User: The target is a DUF739 family protein from Actinomycetaceae.

Target sequence: MTLCATVGHMETIGTGGFDNANTAIGSVLNQYLFECDITKTHFAQVLNANKSVLSRKLRGRVTWSATEIATAAAFLGLEPNDIMPTMQIDGGKVYWQPAPYKPGYARPRTDLLCPRKDSNLRPTA

Starting nanobody, numbered sequentially: EVQLVESGGGLVQAGGSLRLSCVASGITVSTASLAWYRQPPGNERDWVATIRGSKTRYADSVKGRFTVSRDNAKNTLYLQMNSLEPEDTATYYCWDFENSIWGQGTLVTVSS

Here is the predicted structure of the unmutated complex.
């Protein structure tokens, strides 16, 4: 590959970023939800959001607040930095590198969705 | 060192089919967490499908029409696209979640 003047091309072929930070956040969160079999309905409850708004947030069409990021991280047993993207500049344009997805790293707090009263504790989807 | 190379894009009429390929190097496709994204002209990249192990998940807009599969011997990820619509026109990208790397993309144009 010929050396490119942009930051993305001075590394390997293919840039590692998104045009929109919210899409970068949504992509890594969506992957942890996928891994852990957490439904959008349950995650919306965790965030005190409706399911439609959550779906748009996961695709980056609605912004993520700092409170939502902290809540999402805590629910998944992650730190905020495990889901926050890193800004990169390439030819004067801003790109957002998503946090690396780490398979098996999340530890969801599924007990936060359904307070237990008398039954055997069971992991919920 | 990790590289993803997409191919198989082209011009197709609505209702037609295409199969896209993503050949990987530096990772093992059978164990990787990979996705297909697409970027329509003038728009942001949008998620299409994800595969990891035996699990797959699809965007609502493509469910029932698109299928992700792998060929482990060729270390290649596929996207079979059926019943194509003009709204599927986009550059399609392969994404590796763990290494945060895109391929160069392959253009799909669906004419009406």
């Amino acid at each position: 590959m010929t050396l490119c003047a942009t930051v993305g091309h001075m590394e390997t072929i293919g840039t590692g970023g998104f045009d929109n930070a919210n899409t970068a956040i949504g992509s890594v969160l969506n992957q942890y939800l996928f891994e852990c079999d957490i439904t959008k309905t349950h995650f919306a409850q965790v965030l005190n959001a409706n399911k439609s708004v959550l779906s748009r947030k996961l695709r980056g069409r609605v912004t993520w607040s700092a409170t939502e990021i902290a809540t999402a991280a805590a629910f998944l047993g992650l730190e905020p930095n495990d889901i926050m993207p890193t800004m990169q500049i390439d030819g004067g344009k801003v790109y957002w590198q998503p946090a690396p997805y780490k398979p098996g790293y999340a530890r969801p707090r599924t007990d936060l969705l359904c307070p237990r009263k008398d039954s055997n504790l069971r992991p919920t989807a | 060192e990790v590289q993803l190379v997409e191919s198989g894009g082209g011009l197709v009429q609505a209702g037609g089919s295409l199969r896209l390929s993503c050949v990987a190097s530096g990772i093992t496709v059978s164990t990787a967490s990979l996705a297909w994204y697409r970027q329509p002209p003038g728009n942001e990249r949008d998620w299409v499908a994800t595969i990891r192990g035996s699990k797959t998940r699809y965007a609502d807009s493509v469910k029932g029409r698109f299928t992700v599969s792998r060929d482990n011997a060729k270390n290649t990820l596929y996207l079979q696209m059926n019943s194509l619509e003009p709204e599927d026109t986009a550059t399609y990208y392969c994404w590796d979640f763990e290494n945060s790397i895109w391929g160069q993309g392959t253009l799909v144009t669906v004419s009406s």

Expert: All structures and effects on binding here are computed by a model, not measured.

User: What does I101R do? The binder's I101, in CDR3, only grazes target G14, T15 and G16.

Expert: It is predicted to bind better and becomes the current lead. The arginine merely brushes target T15, while binder Y37 gains a hydrogen bond to target S27 and binder R45 packs on target I13. The benefit may be indirect.

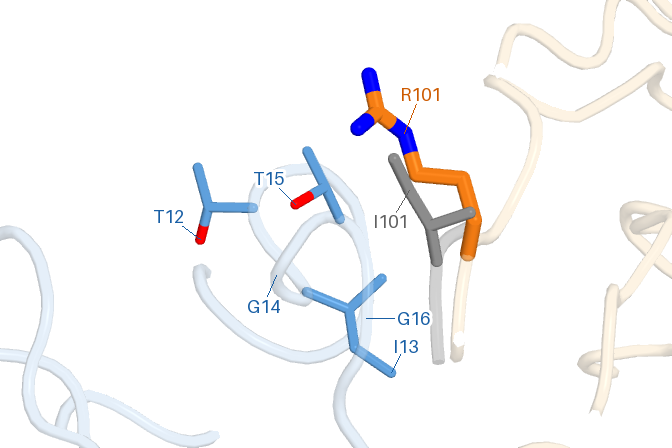
I101R beside target residues T12 to G16, with the old side chain gray, the new one orange and the target blue. Only one of the repeated predictions is pictured each time, with dashes for its possible hydrogen bonds; the text counts only contacts that most of the models share.

User: And R52Y in CDR2, where the arginine rests on target F34?

Expert: Predicted binding is about the same, so the current lead stays. Tyrosine also packs on F34, apparently an even trade.

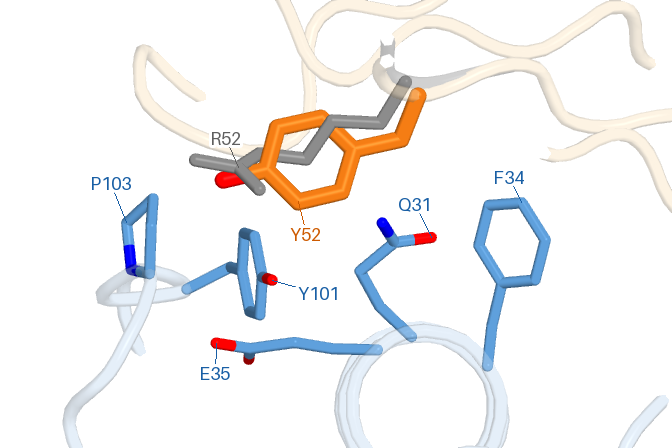
R52Y near target F34, E35 and Y101.

User: What about S33N with K55R? Binder S33, in CDR1, packs on target Y101. Binder K55, in CDR2, packs on target F34, hydrogen-bonds to the F34 and E35 backbone and forms a salt bridge with D37.

Expert: The modelled interaction gets much weaker. Arginine keeps the salt bridge but loses the E35 bond, asparagine only skims target Q31 and Y101, and CDR3 loses packing on target Y101 and P103. Either substitution could be responsible.

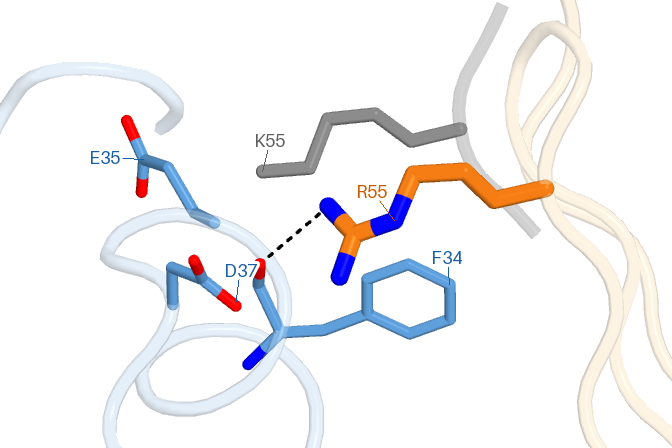
K55R with target F34, E35 and D37.

User: Binder R57, in CDR2, also lies against target F34. How does R57A fare?

Expert: It is predicted to boost binding and is carried forward. Alanine still packs on F34, and binder E44 gains a salt bridge with target R61. A methyl group seems sufficient here, and shedding the long side chain may let the binder settle better.

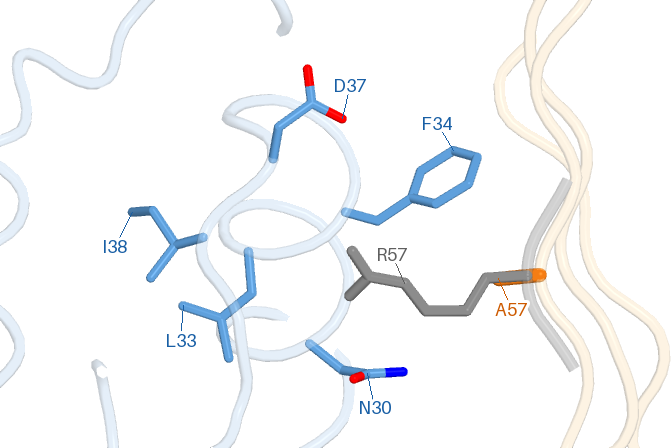
R57A near target N30, L33 and F34.

User: What happens with S100K? This CDR3 serine lightly touches target T15, G16, Q97, P98 and P100.

Expert: The variant is far less likely to bind, by the model. It has no reliable docked position, so contacts cannot explain the drop.

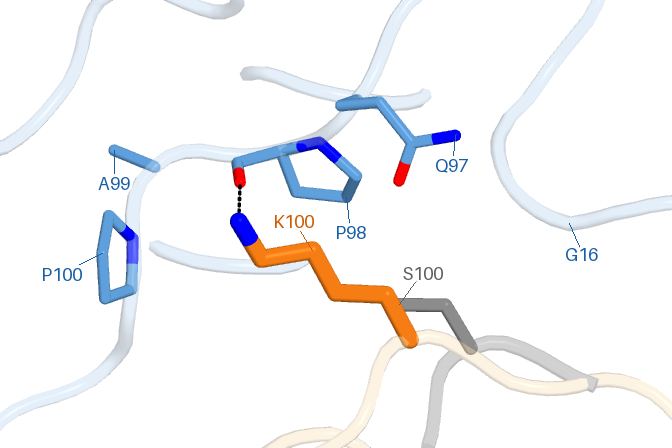
S100K near target Q97, P98 and P100.

User: And E98D, where the CDR3 glutamate packs on target P103?

Expert: That is a poorer predicted binder. Aspartate hardly reaches target Y101 and P103, and the binder loses Y37's bond to target S27 and D46's salt bridge to target R61. The charge is unchanged, so the shorter reach is the likely cause.

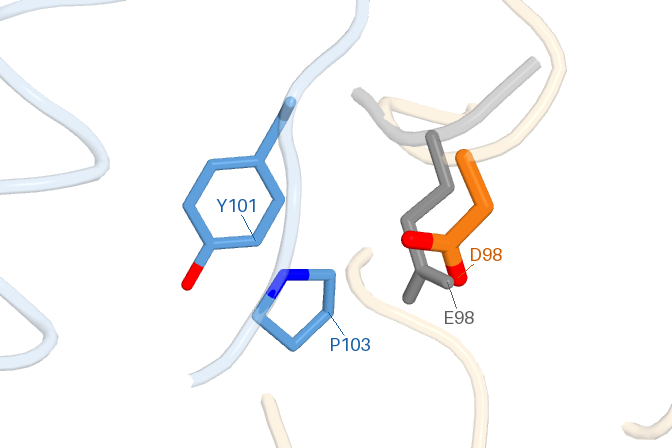
E98D with target Y101 and P103.

User: What does A57V do to the spot where the binder's alanine meets target F34?

Expert: Predicted binding becomes much worse. Valine still packs on F34, and binder S33 gains a bond to target Q31, but binder Y37 loses its bond to target S27. The branched side chain may nudge the binder out of position.

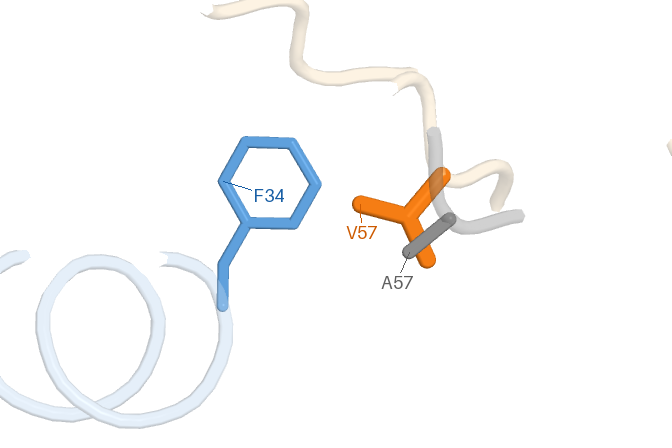
A57V against target F34.

User: How about E98Q, replacing the glutamate that sits on target P103?

Expert: The modelled interaction is essentially unchanged, and glutamate stays. Glutamine keeps the P103 packing. Taken with the aspartate result, this suggests length matters more than charge.

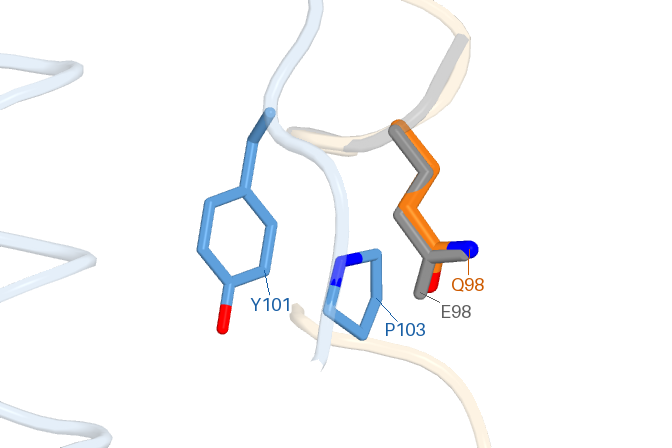
E98Q with target Y101 and P103.

User: What of K55Y with T56M? The binder's lysine engages target F34, E35 and D37, while its threonine just brushes F34.

Expert: The pair is predicted to diminish binding sharply, and the model finds no convincing complex. Tyrosine cannot replace the salt bridge to D37, a plausible cause, though methionine may contribute.

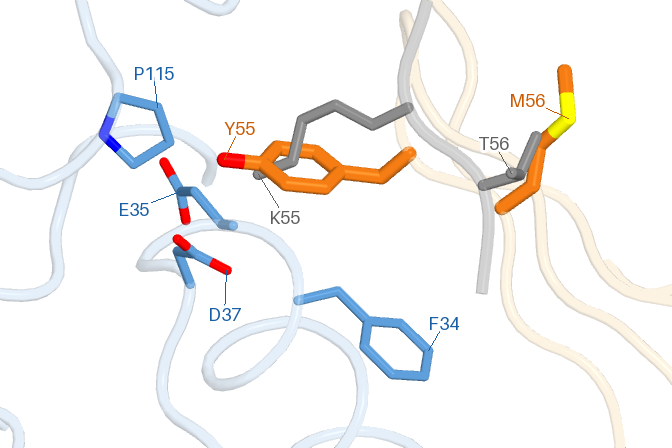
K55Y and T56M near target F34, E35 and D37.

User: And T50A with S100K? Binder T50, in CDR2, packs on target F34, and binder S100 skims the target around P98.

Expert: This variant is predicted to bind worse. Alanine keeps the F34 contact, and lysine packs on target P98 and bonds to its backbone, but binder Y37 loses its bond to target S27. The drop is smaller than with S100K alone, for reasons the contacts leave unclear.

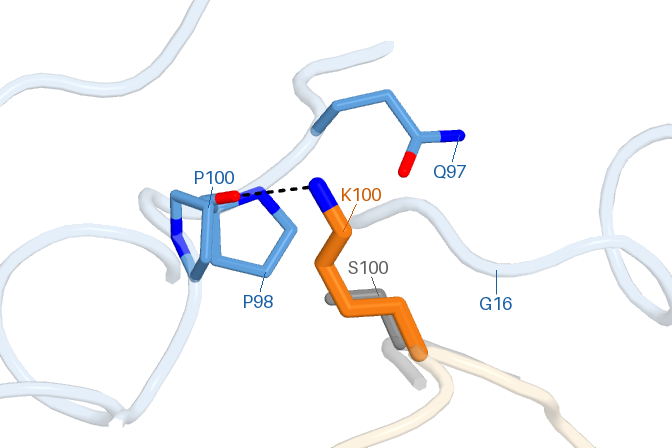
S100K with target Q97, P98 and P100.

User: What about R52W with S100Y? In the current lead, R52 only grazes target F34, E35, Y101 and P103, and S100 remains loosely placed near target P98.

Expert: It is a far poorer predicted binder. Tryptophan packs on target F34 and E35, and tyrosine on target Q97, P98 and P100. Yet binder S33, Y37 and E44 lose their contacts with target Y101, S27 and R61, respectively. One or both rings may gain local packing by displacing the rest of the interface.

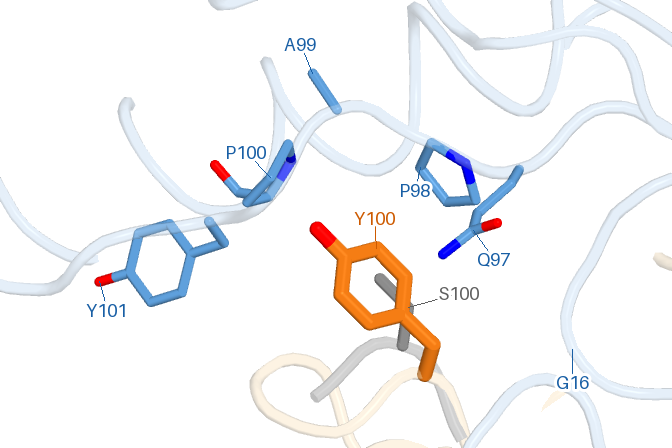
S100Y with target Q97, P98 and P100.

User: Binder F97, in CDR3, packs on target Q31 and Y101 and makes a backbone-to-backbone hydrogen bond with Y101. What does F97N do?

Expert: The modelled interaction weakens. Asparagine packs on and hydrogen-bonds to Q31, but both Y101 contacts disappear. The phenyl ring probably helps hold the loop against that tyrosine.

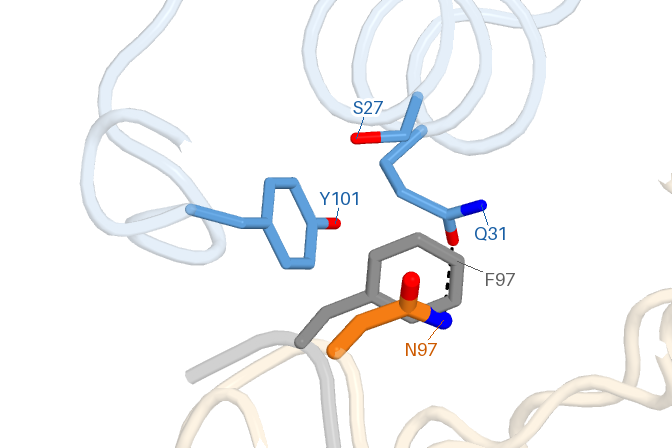
F97N with target S27, Q31 and Y101.

User: And T56S with S100R? Binder T56 has slight contact with target F34, and binder S100 with the target around P98.

Expert: This variant is more likely to bind, by the model, and becomes the current lead. Serine still only brushes F34. Arginine packs on target Q97, P98 and P100 and hydrogen-bonds to Q97 and the P98 backbone, while binder E98 gains packing on target Y101. Arginine's guanidinium can bridge several acceptors, which may explain why this variant fares differently from those with lysine or tyrosine, but neither substitution is tested alone.

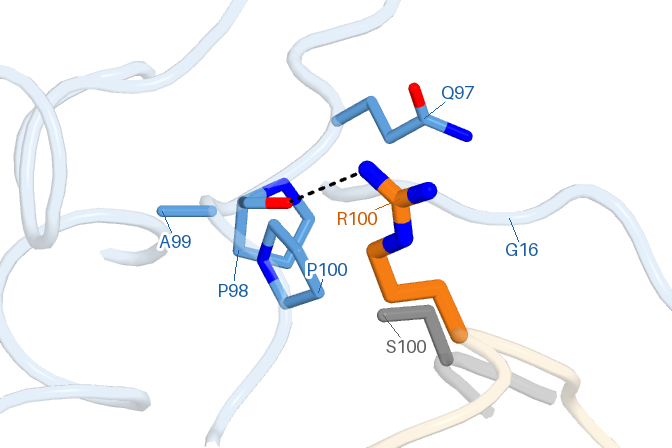
S100R with target Q97, P98 and P100.

User: How does S33L with A57Y fare? The binder's serine packs on target Y101 and its alanine on target F34.

Expert: It is predicted to bind far worse, with no dependable binding geometry. Both substitutions enlarge small residues that already touch the target, so crowding at either site is plausible.

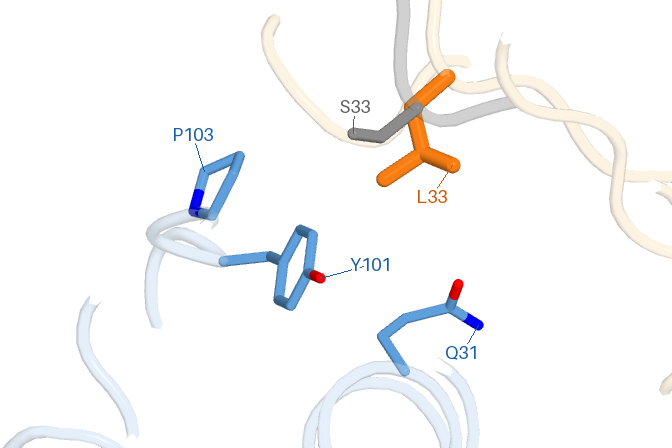
S33L near target Q31, Y101 and P103.

User: What about W95Q? This CDR3 tryptophan packs on target G16, F18 and P98.

Expert: Predicted binding falls steeply. Glutamine makes no consistent target contact, and binder Y37, F97 and R100 lose hydrogen bonds to target S27, Y101 and Q97, respectively. The broad indole ring seems to anchor the surrounding interface.

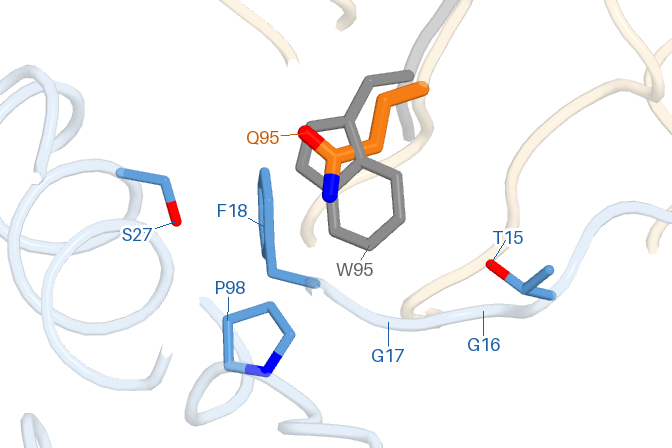
W95Q near target G16, F18 and P98.

User: And T50H, at the binder threonine that touches target F34?

Expert: The model makes it less likely to bind. Histidine packs on target N30, Q31 and F34 and bonds to the first two, but binder E44 loses its bond to target T23, and binder F97 its backbone bond to target Y101. The larger ring may shift the binder.

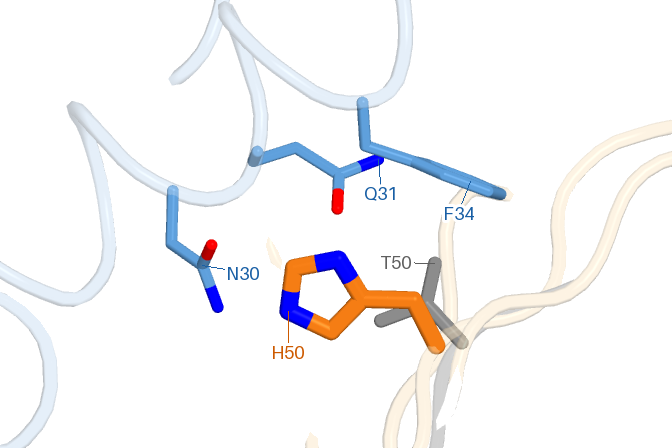
T50H with target N30, Q31 and F34.

User: What does R52Y do in the current lead, where the arginine packs on target F34 and E35?

Expert: Here it is predicted to diminish binding. Tyrosine packs on target F34 and P103 but leaves E35, and binder Y37 and E44 lose their bonds to target S27 and T23. The same substitution was neutral when arginine packed only on F34, so its effect appears to depend on context.

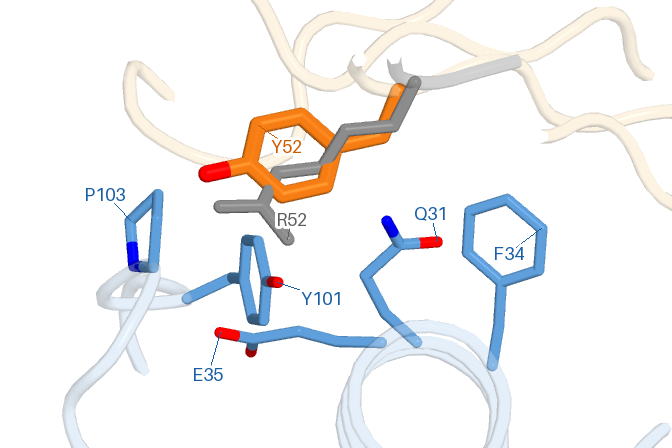
R52Y near target F34, E35 and P103.

User: How about A57E, replacing the binder's methyl group on target F34?

Expert: The modelled interaction is far weaker, with no trustworthy complex to inspect. A carboxylate is presumably a poor partner for the hydrophobic ring.

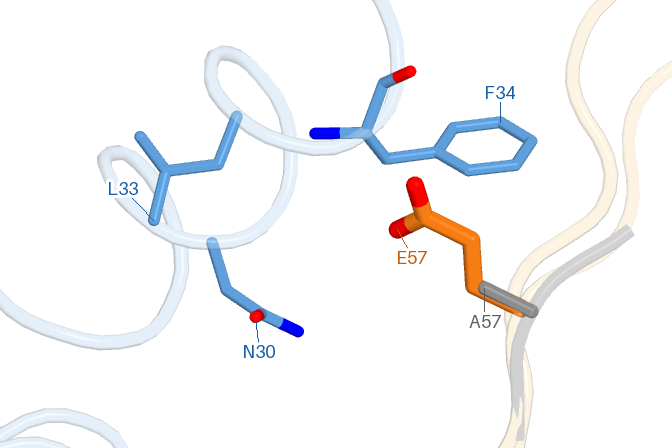
A57E, laid onto the earlier design's pose, near target N30, L33 and F34.

User: And S33N by itself, where the binder's serine packs on target Y101?

Expert: It is much less likely to bind, by the model. Asparagine trades that packing for a bond to target Q31. Binder R52 picks up Y101, but binder Y37 and E44 lose their links to target S27, T23 and R61. The site seems to need a small residue, and S33N could account for the earlier drop when paired with K55R.

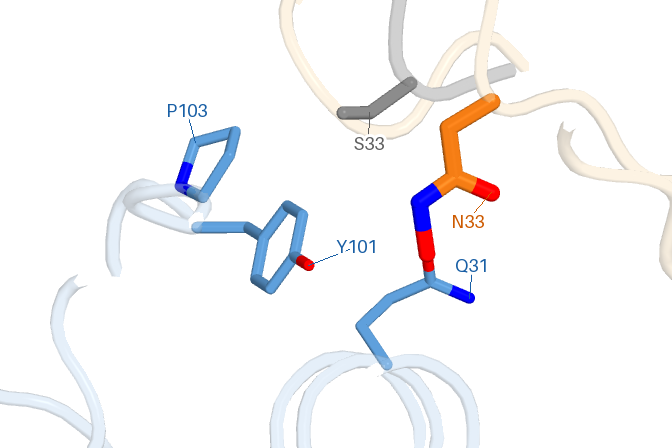
S33N with target Q31, Y101 and P103.

User: Which design is best overall?

Expert: The one carrying T56S, R57A, S100R and I101R. It is predicted to bind far better than the start, with a confidently modelled interface.

Final sequence: EVQLVESGGGLVQAGGSLRLSCVASGITVSTASLAWYRQPPGNERDWVATIRGSKSAYADSVKGRFTVSRDNAKNTLYLQMNSLEPEDTATYYCWDFENRRWGQGTLVTVSS

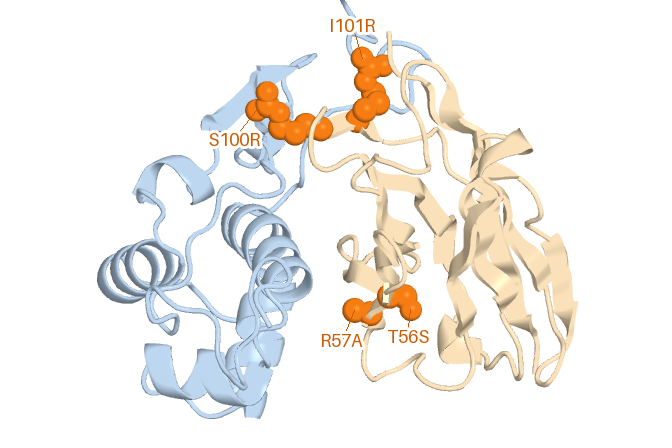
The whole final complex, with the target pale blue, the binder pale orange and the changed side chains as orange spheres.

User: What does this target want from a binder?

Expert: The predictions favor aromatic anchors at binder W95, against target G16, F18 and P98, and at binder F97, against target Q31 and Y101. In the binder's CDR3 they also favor glutamate or glutamine at 98 to reach target P103, arginine at 101, and arginine at 100, whose advantage is seen only alongside T56S.

Around target F34, they favor compact binder residues, T50 and especially A57, with R52 reaching target E35 and K55 pairing with target D37. Binder S33 is best kept small beside target Y101.

The binder's framework contributes too, although its contacts are untested by substitution: Y37 and W102 pack on target F18, and E44 and D46 supply acidic partners for target R61, with D46 also engaging R59.

The predictions argue against enlarging binder positions 33, 50 or 57, shortening 98, or making the aromatic anchors polar. New local contacts often accompany weaker predicted binding when others are lost, most often the bond between binder Y37 and target S27.